Biochemist: The target is a DUF2024 family protein from Pseudomonadaceae: MEVKIFDTHVRTRDGRYLHFDVLVTEELGARAGEFARRWLAGRGIDEADISQGHCSYCHSEIATAEVAEAIRLHGHYILPLEGC

The starting nanobody is: EVQLVESGGGVVQPGGSLRLSCAASGFTDSNRVMYWYRQAAGIERELIASIDSDDYTYYVDSVKGRFTISRDNSENTMYLQMNSLRAEDTGLYYCARAKSPGAAFWGGLDDDLLYWGQGTLVTVSS

Backbone model:
């Protein structure tokens, strides 16, 4: 299973920094930013809490078995990298 | 040629209501996320609300409970219903849409990353 990697960097107004990837199939690639917003909202970080951030396509790779299973179940996978 | 056109702005007394519209045309991608921004005089544009592809909505605290974003069944027109308007709501209201499919932006990112409408003026005065 090939997946697109959307690199996401967010700085909150209180000084936190979060770095995470959104992994999706090509079919759901146009929704990667939506998944990033939902994941942040689920952690209590809404639009007003964020001073600066972006989510954008970086590259594609072959999914691991764990990632492929999450995508079959949920349509995407969040890979936390820093501050998460 | 992509186009976003806002309408529905005007002058209203405090406590009043307005409904803004954003008509979108010329978009061929599957990105259906739309944003409302506002800009008061001398202040940077601020994101106030968004609606995603599933009509899931997000609001900043200053408008939550007073403003409602929605979209029609054709998904070519987004609305912002503004209730209980206050003087601090005065400003230019813009709709926006990301240029890259799947991208998202927060804060005062550059105008070059979003398509913008022309803005519609809302004045709340006693």

Structural biologist: All structures and binding outcomes here are predictions, not measurements.

Biochemist: Numbering sequentially along each chain, what happens with Asp54 to Tyr in the binder's CDR2, plus Gly102 to Asp in CDR3?

Structural biologist: Computed binding goes down, so the starting design remains the incumbent, our best so far. Its Asp54 forms salt bridges with target Arg31 and Arg38, while Gly102 hydrogen-bonds to the backbone of target Ala30 and Gly33. The mutant cannot be placed reliably, and either edit could be responsible.

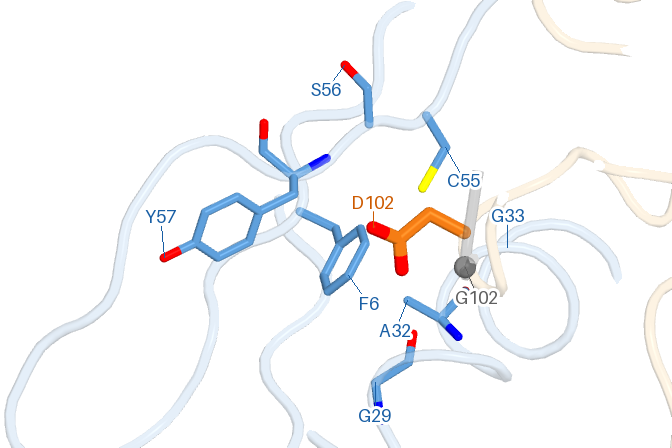
Gly102 to Asp, overlaid on the incumbent's pose near target Gly29, Ala32 and Gly33, with the old residue gray, the new orange and the target blue. Only one of the repeated predictions is pictured each time, with dashes for its possible hydrogen bonds; a bond that most other predictions lack is treated as absent in the text.

Biochemist: What about Tyr56 to Trp in CDR2?

Structural biologist: It is predicted to bind more weakly. Tyr56 only grazes target Arg38, yet with tryptophan no dependable pose emerges. That faint contact doesn't explain the loss.

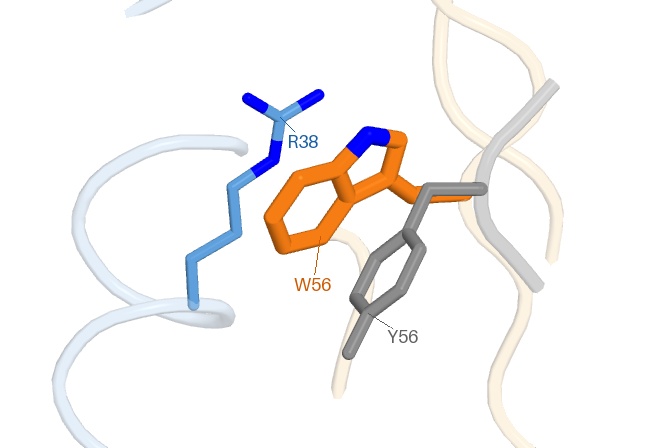
Tyr56 to Trp, overlaid on the incumbent's pose beside target Arg38.

Biochemist: And Ala104 to Tyr with Phe105 to Thr, both in CDR3?

Structural biologist: A predicted gain, making this the incumbent. Ala104 rests against target Gly33; tyrosine instead reaches target Arg37 and Glu47, hydrogen-bonding to the glutamate while keeping the backbone bond to target Cys55. Thr105 gives up phenylalanine's packing on target His54, which binder Leu113 now covers. Tyrosine's reach may outweigh losses elsewhere, including binder Asp52's salt bridge to target Arg38, but the edits aren't separated here.

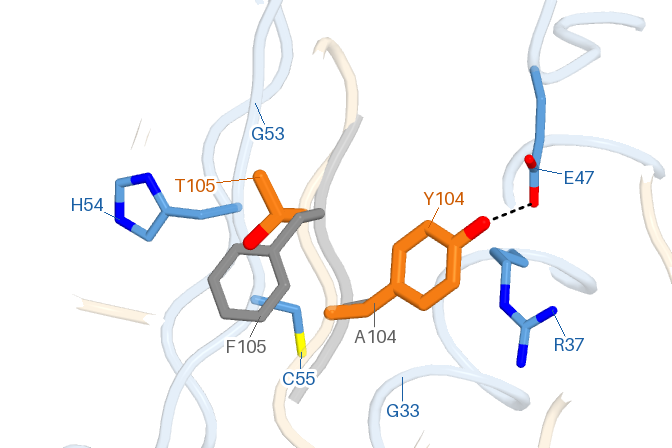
Ala104 to Tyr and Phe105 to Thr, with target Arg37, Glu47, His54 and Cys55.

Biochemist: From there, how do Asp54 to Phe, Tyr56 to Arg and Pro101 to Ala fare?

Structural biologist: Computed binding falls sharply, leaving no trustworthy pose. Phe54 cannot keep aspartate's salt bridge to target Arg31, Arg56 may bring positive charge near target Arg37, and CDR3 loses the proline lying against target Ala30. Any of these could contribute.

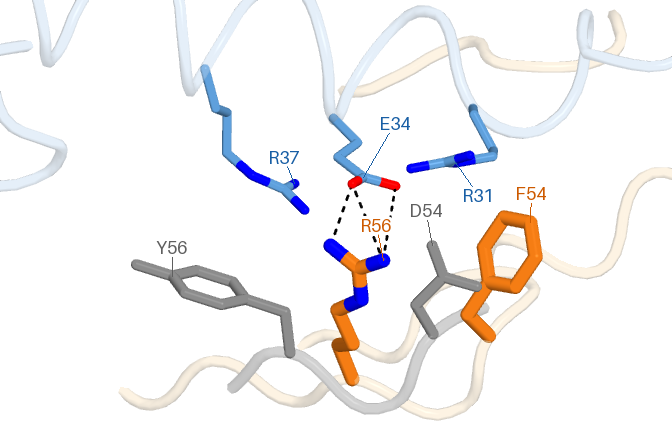
Asp54 to Phe and Tyr56 to Arg, with target Arg31, Glu34 and Arg37.

Biochemist: What does Tyr104 to Ala do alone?

Structural biologist: Predicted binding is weaker, and the placement becomes uncertain. Alanine is too short for tyrosine's contacts with target Arg37 and Glu47. Since Thr105 stays, this isolates Tyr104 as useful in the present background.

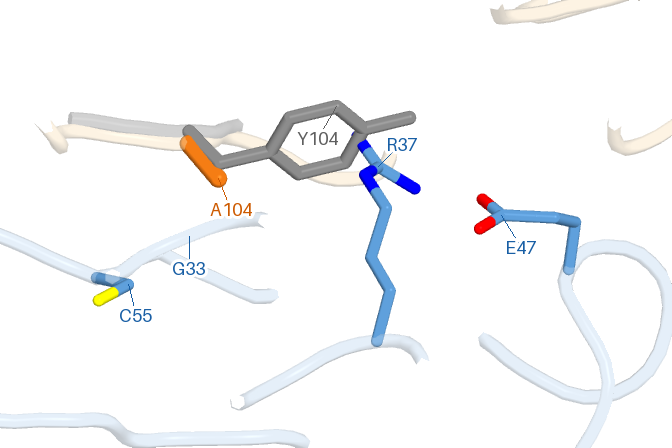
Tyr104 to Ala, with target Gly33, Arg37, Glu47 and Cys55.

Biochemist: How about Asp52 to Ser and Tyr58 to Arg, in CDR2?

Structural biologist: Computed binding is essentially unchanged, and the incumbent stays. Ser52 escapes aspartate's repulsion from target Glu34 but surrenders its salt bridge to target Arg37. Arg58 keeps tyrosine's contact with target Glu47 and adds a salt bridge there, though it approaches the positive target Arg13. The gains and costs may cancel.

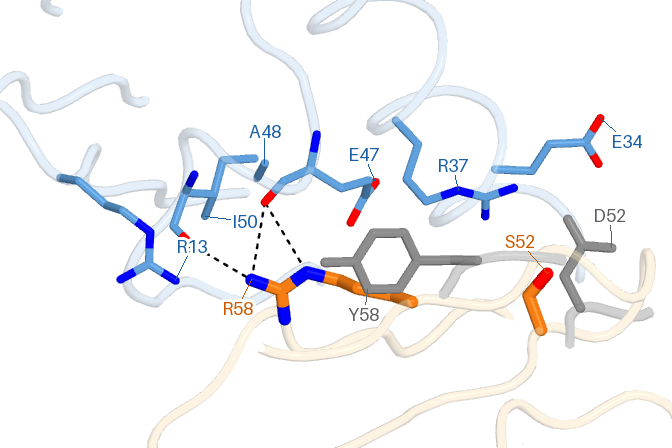
Tyr58 to Arg and Asp52 to Ser, with target Arg13, Glu34, Arg37 and Glu47.

Biochemist: What follows from Asp54 to His with Trp106 to Ser?

Structural biologist: A large predicted loss, with no reliable pose. In the incumbent, CDR3's Trp106 nestles between target strand residues, including Thr8, Val10 and His54, and helical Arg37 and Leu40. Serine probably leaves that space unfilled, although losing Asp54's bridge to target Arg31 may also matter.

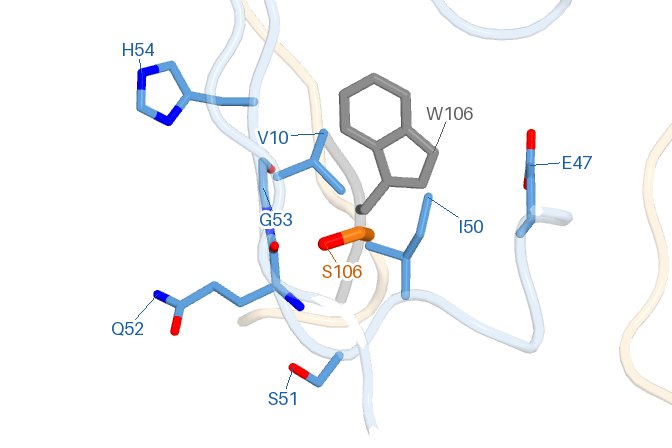
Trp106 to Ser, overlaid on the incumbent's pose near target Val10, Ile50 and His54.

Biochemist: And Asp54 to Asn, Tyr58 to Arg and Tyr104 to Gly?

Structural biologist: This mutant is predicted to bind much more weakly, and its position is unresolved. Asn54 lacks the charge that pairs with target Arg31, and Gly104 has no side chain to reach target Arg37 or Glu47. Arg58 is tolerated alongside Ser52, so I suspect the other edits more.

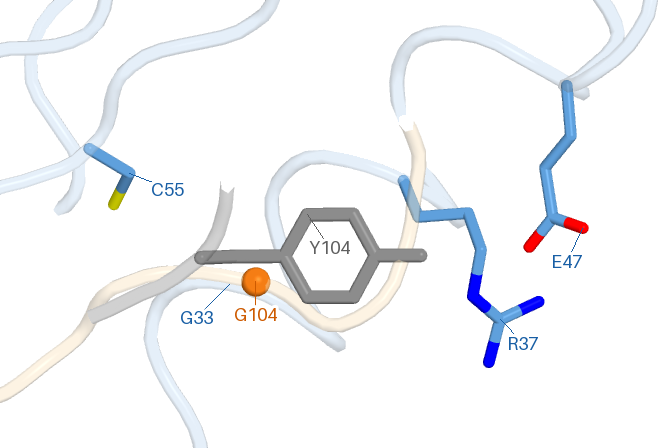
Tyr104 to Gly, with target Gly33, Arg37, Glu47 and Cys55.

Biochemist: What of Thr105 to Gln and Gly107 to Leu, flanking the tryptophan?

Structural biologist: Computed binding drops steeply, without a convincing pose. Thr105 only brushes target Gly53 and His54, and Gly107 skims target Ser51, so lost contacts explain little. Larger side chains might hinder the loop's approach to that strand.

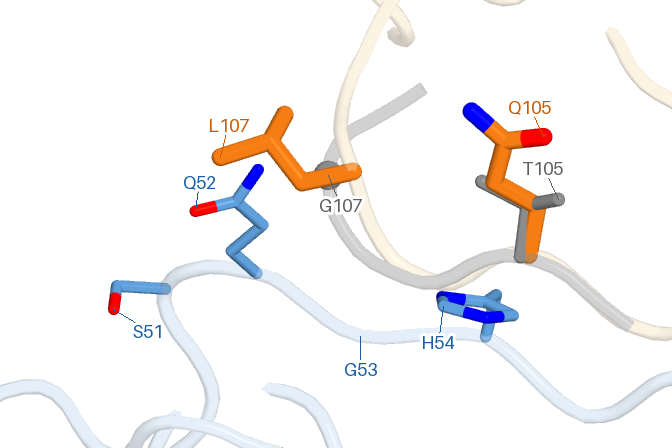
Gly107 to Leu and Thr105 to Gln, with target Ser51 through His54.

Biochemist: Suppose we combine Gly102 to Arg, Tyr104 to Asn and Thr105 to Leu?

Structural biologist: Predicted binding is far weaker, and no clear arrangement emerges. Gly102's backbone bonds hold it close to target Ala30 and Gly33, where arginine may not fit. Asn104 also removes the ring contacting target Arg37 and Glu47, while Leu105 replaces a lightly engaged residue. Their effects can't be separated.

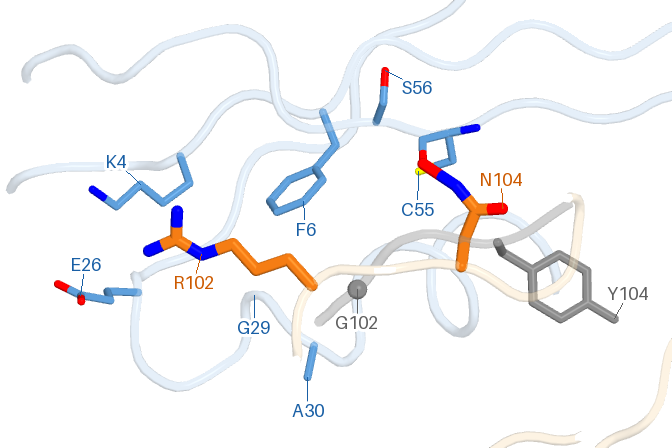
Gly102 to Arg and Tyr104 to Asn, with target Phe6, Gly29, Ala30 and Cys55.

Biochemist: What about Asp52 to Tyr?

Structural biologist: Computed binding goes up greatly, and this becomes the incumbent. Aspartate pairs with target Arg37 but sits beside the like-charged Glu34. Tyrosine lies across target Gly33, Glu34 and Arg37 and hydrogen-bonds to Glu47, while binder Asp54 switches its salt bridge from target Arg31 to Arg37. A neutral ring plausibly suits this mixed-charge helix, covering it without repulsion.

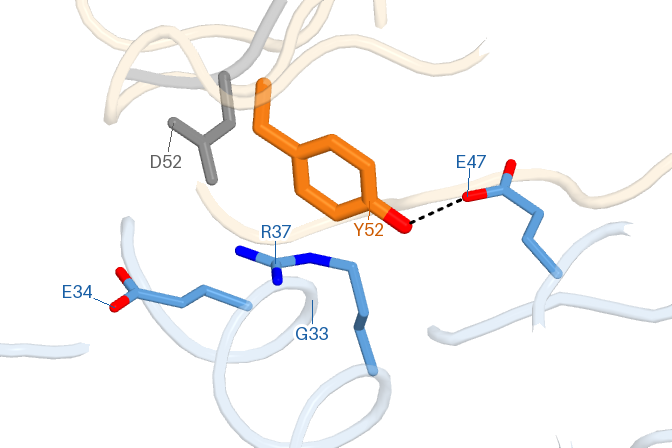
Asp52 to Tyr, with target Gly33, Glu34, Arg37 and Glu47.

Biochemist: And Tyr58 to Asp on that background?

Structural biologist: It brings a large predicted loss. Tyr58 leans on target Glu47 and Ala48, whereas aspartate finds no lasting partner. Binder Tyr104 also loses its packing against target Glu47, and binder Asp54 its bridge to target Arg37, suggesting the disturbance spreads.

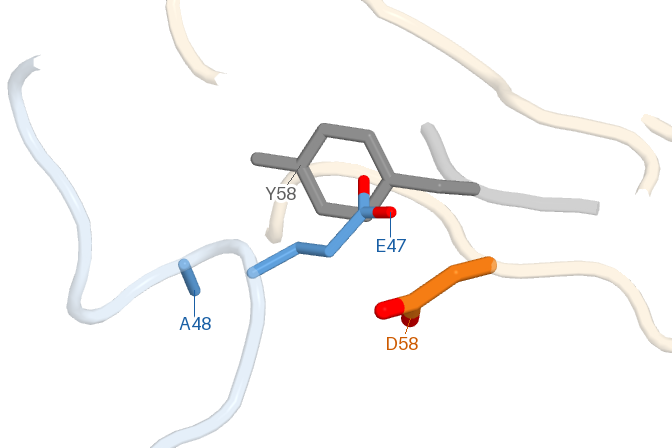
Tyr58 to Asp, with target Glu47 and Ala48.

Biochemist: What about Tyr58 to Asp, Tyr104 to Ala and Leu109 to Pro together?

Structural biologist: The combination is predicted to bind more tightly and becomes the incumbent. Asp58 now forms a salt bridge with target Arg37, despite nearby Glu47. Ala104 settles against target Gly33, binder Asp54 returns to target Arg31, and CDR3's Pro109 grazes target Gln52 where leucine has no consistent contact. Asp58 and Ala104 each lose as single edits, so context matters. Perhaps removing Tyr104 lets the target's charged side chains rearrange, or proline reshapes the loop; neither effect is isolated.

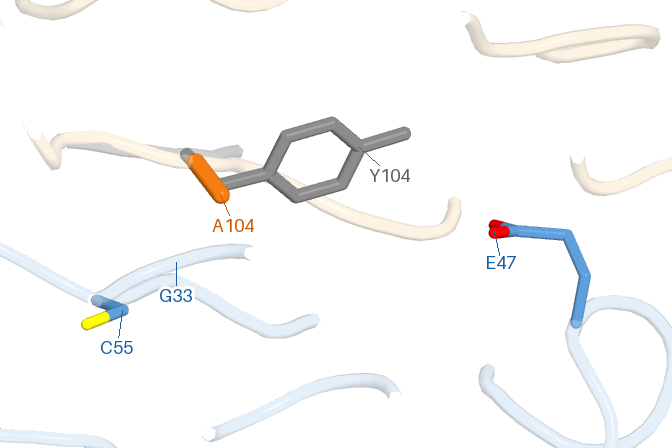
Tyr104 to Ala, with target Gly33, Glu47 and Cys55.

Biochemist: From that incumbent, how do Tyr52 to Arg and Tyr56 to Asp fare?

Structural biologist: Computed binding goes down sharply. Together these tyrosines cover target Gly33, Glu34, Arg37 and Arg38. Arg52 instead puts positive charge beside target Arg37, and Asp56 makes no persistent contact. Lost aromatic packing and added repulsion probably both contribute.

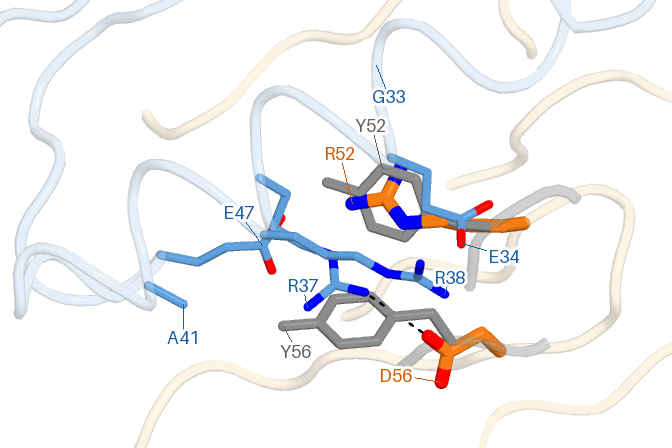
Tyr52 to Arg and Tyr56 to Asp, with target Glu34, Arg37 and Arg38.

Biochemist: And Tyr52 to Asp with Thr105 to Gly?

Structural biologist: Predicted binding is much weaker. Asp52 gains salt bridges to target Arg37 and Arg38 but again sits near Glu34, and binder Asp58 loses its own bridge to target Arg37. Gly105 drops the hydrogen bond that threonine now makes to target Gly53's backbone. New salt bridges apparently don't repay those costs.

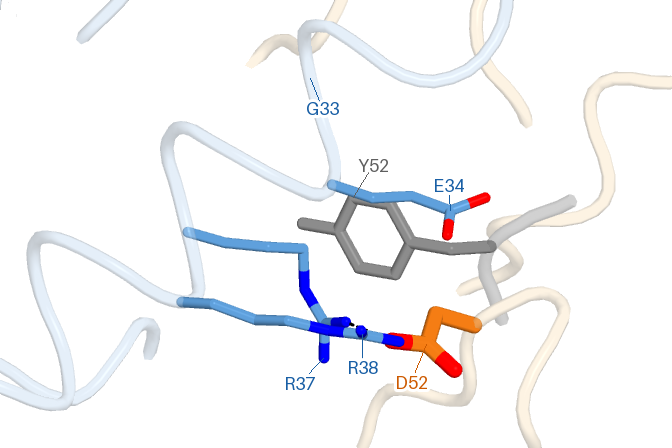
Tyr52 to Asp, with target Gly33, Glu34, Arg37 and Arg38.

Biochemist: What happens with Ser53 to Phe and Gly102 to Trp?

Structural biologist: A large predicted loss, and the binder has no assured position. CDR2's Ser53 scarcely meets target Ala30 and Arg31, while Gly102 bonds backbone to backbone with target Gly33. Tryptophan could obstruct that close approach, though Phe53 may share the blame.

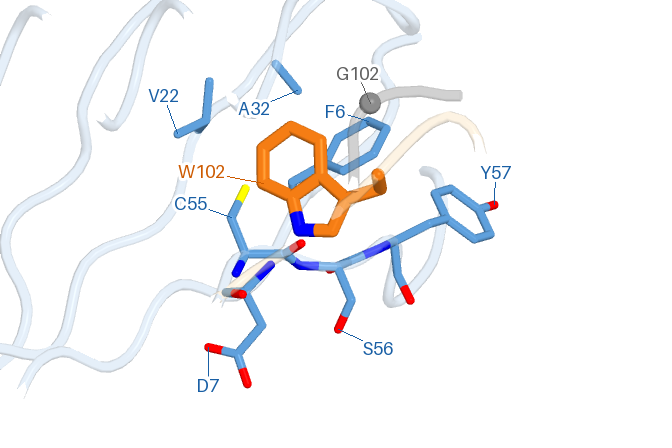
Gly102 to Trp, overlaid on the incumbent's pose near target Phe6, Ala32 and Cys55.

Biochemist: How about Asn31 to Asp in CDR1, with Thr105 to Phe and Gly107 to Phe?

Structural biologist: That is predicted to bind far more weakly. Asp31 loosens asparagine's contact with target Ala30. Phe105 and Phe107 pack against target His54 and Ser51 respectively, but the old hydrogen bonds to target Gly53 and Glu47 disappear, as does binder Gly108's to target Gln52. Added bulk seems a poor trade for these bonds.

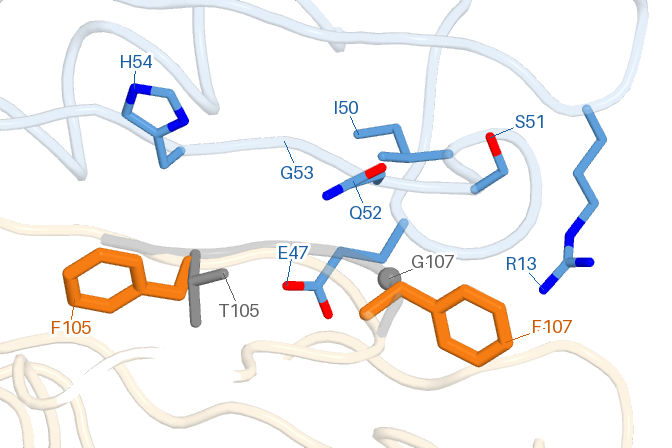
Gly107 to Phe and Thr105 to Phe, with target Glu47, Ser51, Gly53 and His54.

Biochemist: And Tyr56 to Phe, Gly102 to Lys and Thr105 to Tyr?

Structural biologist: Computed binding falls a long way, with no credible pose. Phe56 retains a ring that could still meet target Glu34 and Arg38. Likelier causes are Lys102 crowding the approach to target Gly33 and Tyr105 sacrificing threonine's bond to target Gly53.

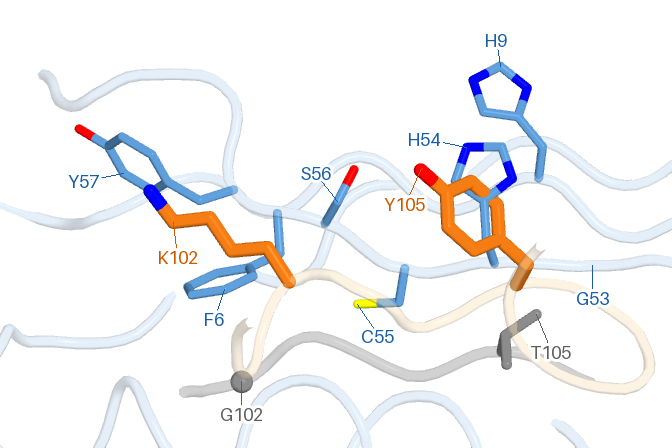
Gly102 to Lys and Thr105 to Tyr, overlaid on the incumbent's pose near target Phe6, Gly53 and His54.

Biochemist: Which design is best overall?

Structural biologist: The incumbent, predicted to bind far more tightly than the start. It carries Asp52 to Tyr, Tyr58 to Asp, Phe105 to Thr and Leu109 to Pro, with position 104 back at alanine: EVQLVESGGGVVQPGGSLRLSCAASGFTDSNRVMYWYRQAAGIERELIASIYSDDYTDYVDSVKGRFTISRDNSENTMYLQMNSLRAEDTGLYYCARAKSPGAATWGGPDDDLLYWGQGTLVTVSS

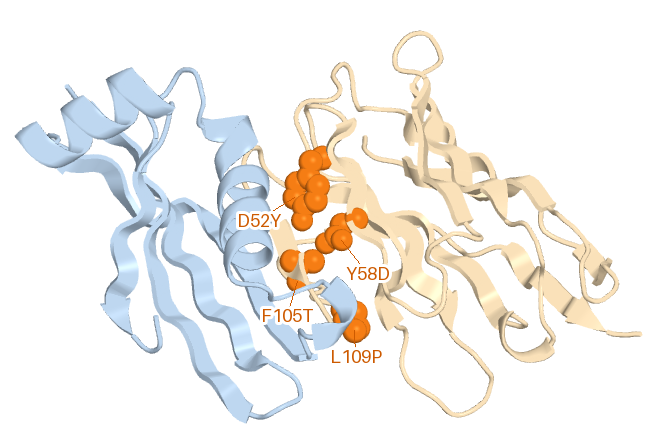
The final complex, with the target pale blue, the binder pale orange and side chains differing from the start as orange spheres.

Biochemist: So what does this target want from a binder?

Structural biologist: The predictions favor a CDR3 with a large aromatic anchor, Trp106, between the target's helix and strands, surrounded by small residues that permit hydrogen bonding: Gly102, Ala104, Thr105, Gly107 and Gly108. In CDR2, they favor neutral rings at 52 and 56 against the target's Gly33 to Arg38 stretch, with aspartates at 54 and 58 pairing with target Arg31 and Arg37. Positions 58 and 104 depend on context: Asp58 succeeds only alongside Ala104 and Pro109, while tyrosines serve at both in earlier designs.

They argue against charge at 52, shrinking Trp106, removing the acid at 54, and bulk at 102 or 107. The preference for tyrosine over aspartate at 52 rests on a single edit; the other warnings are inferred from mutants carrying several.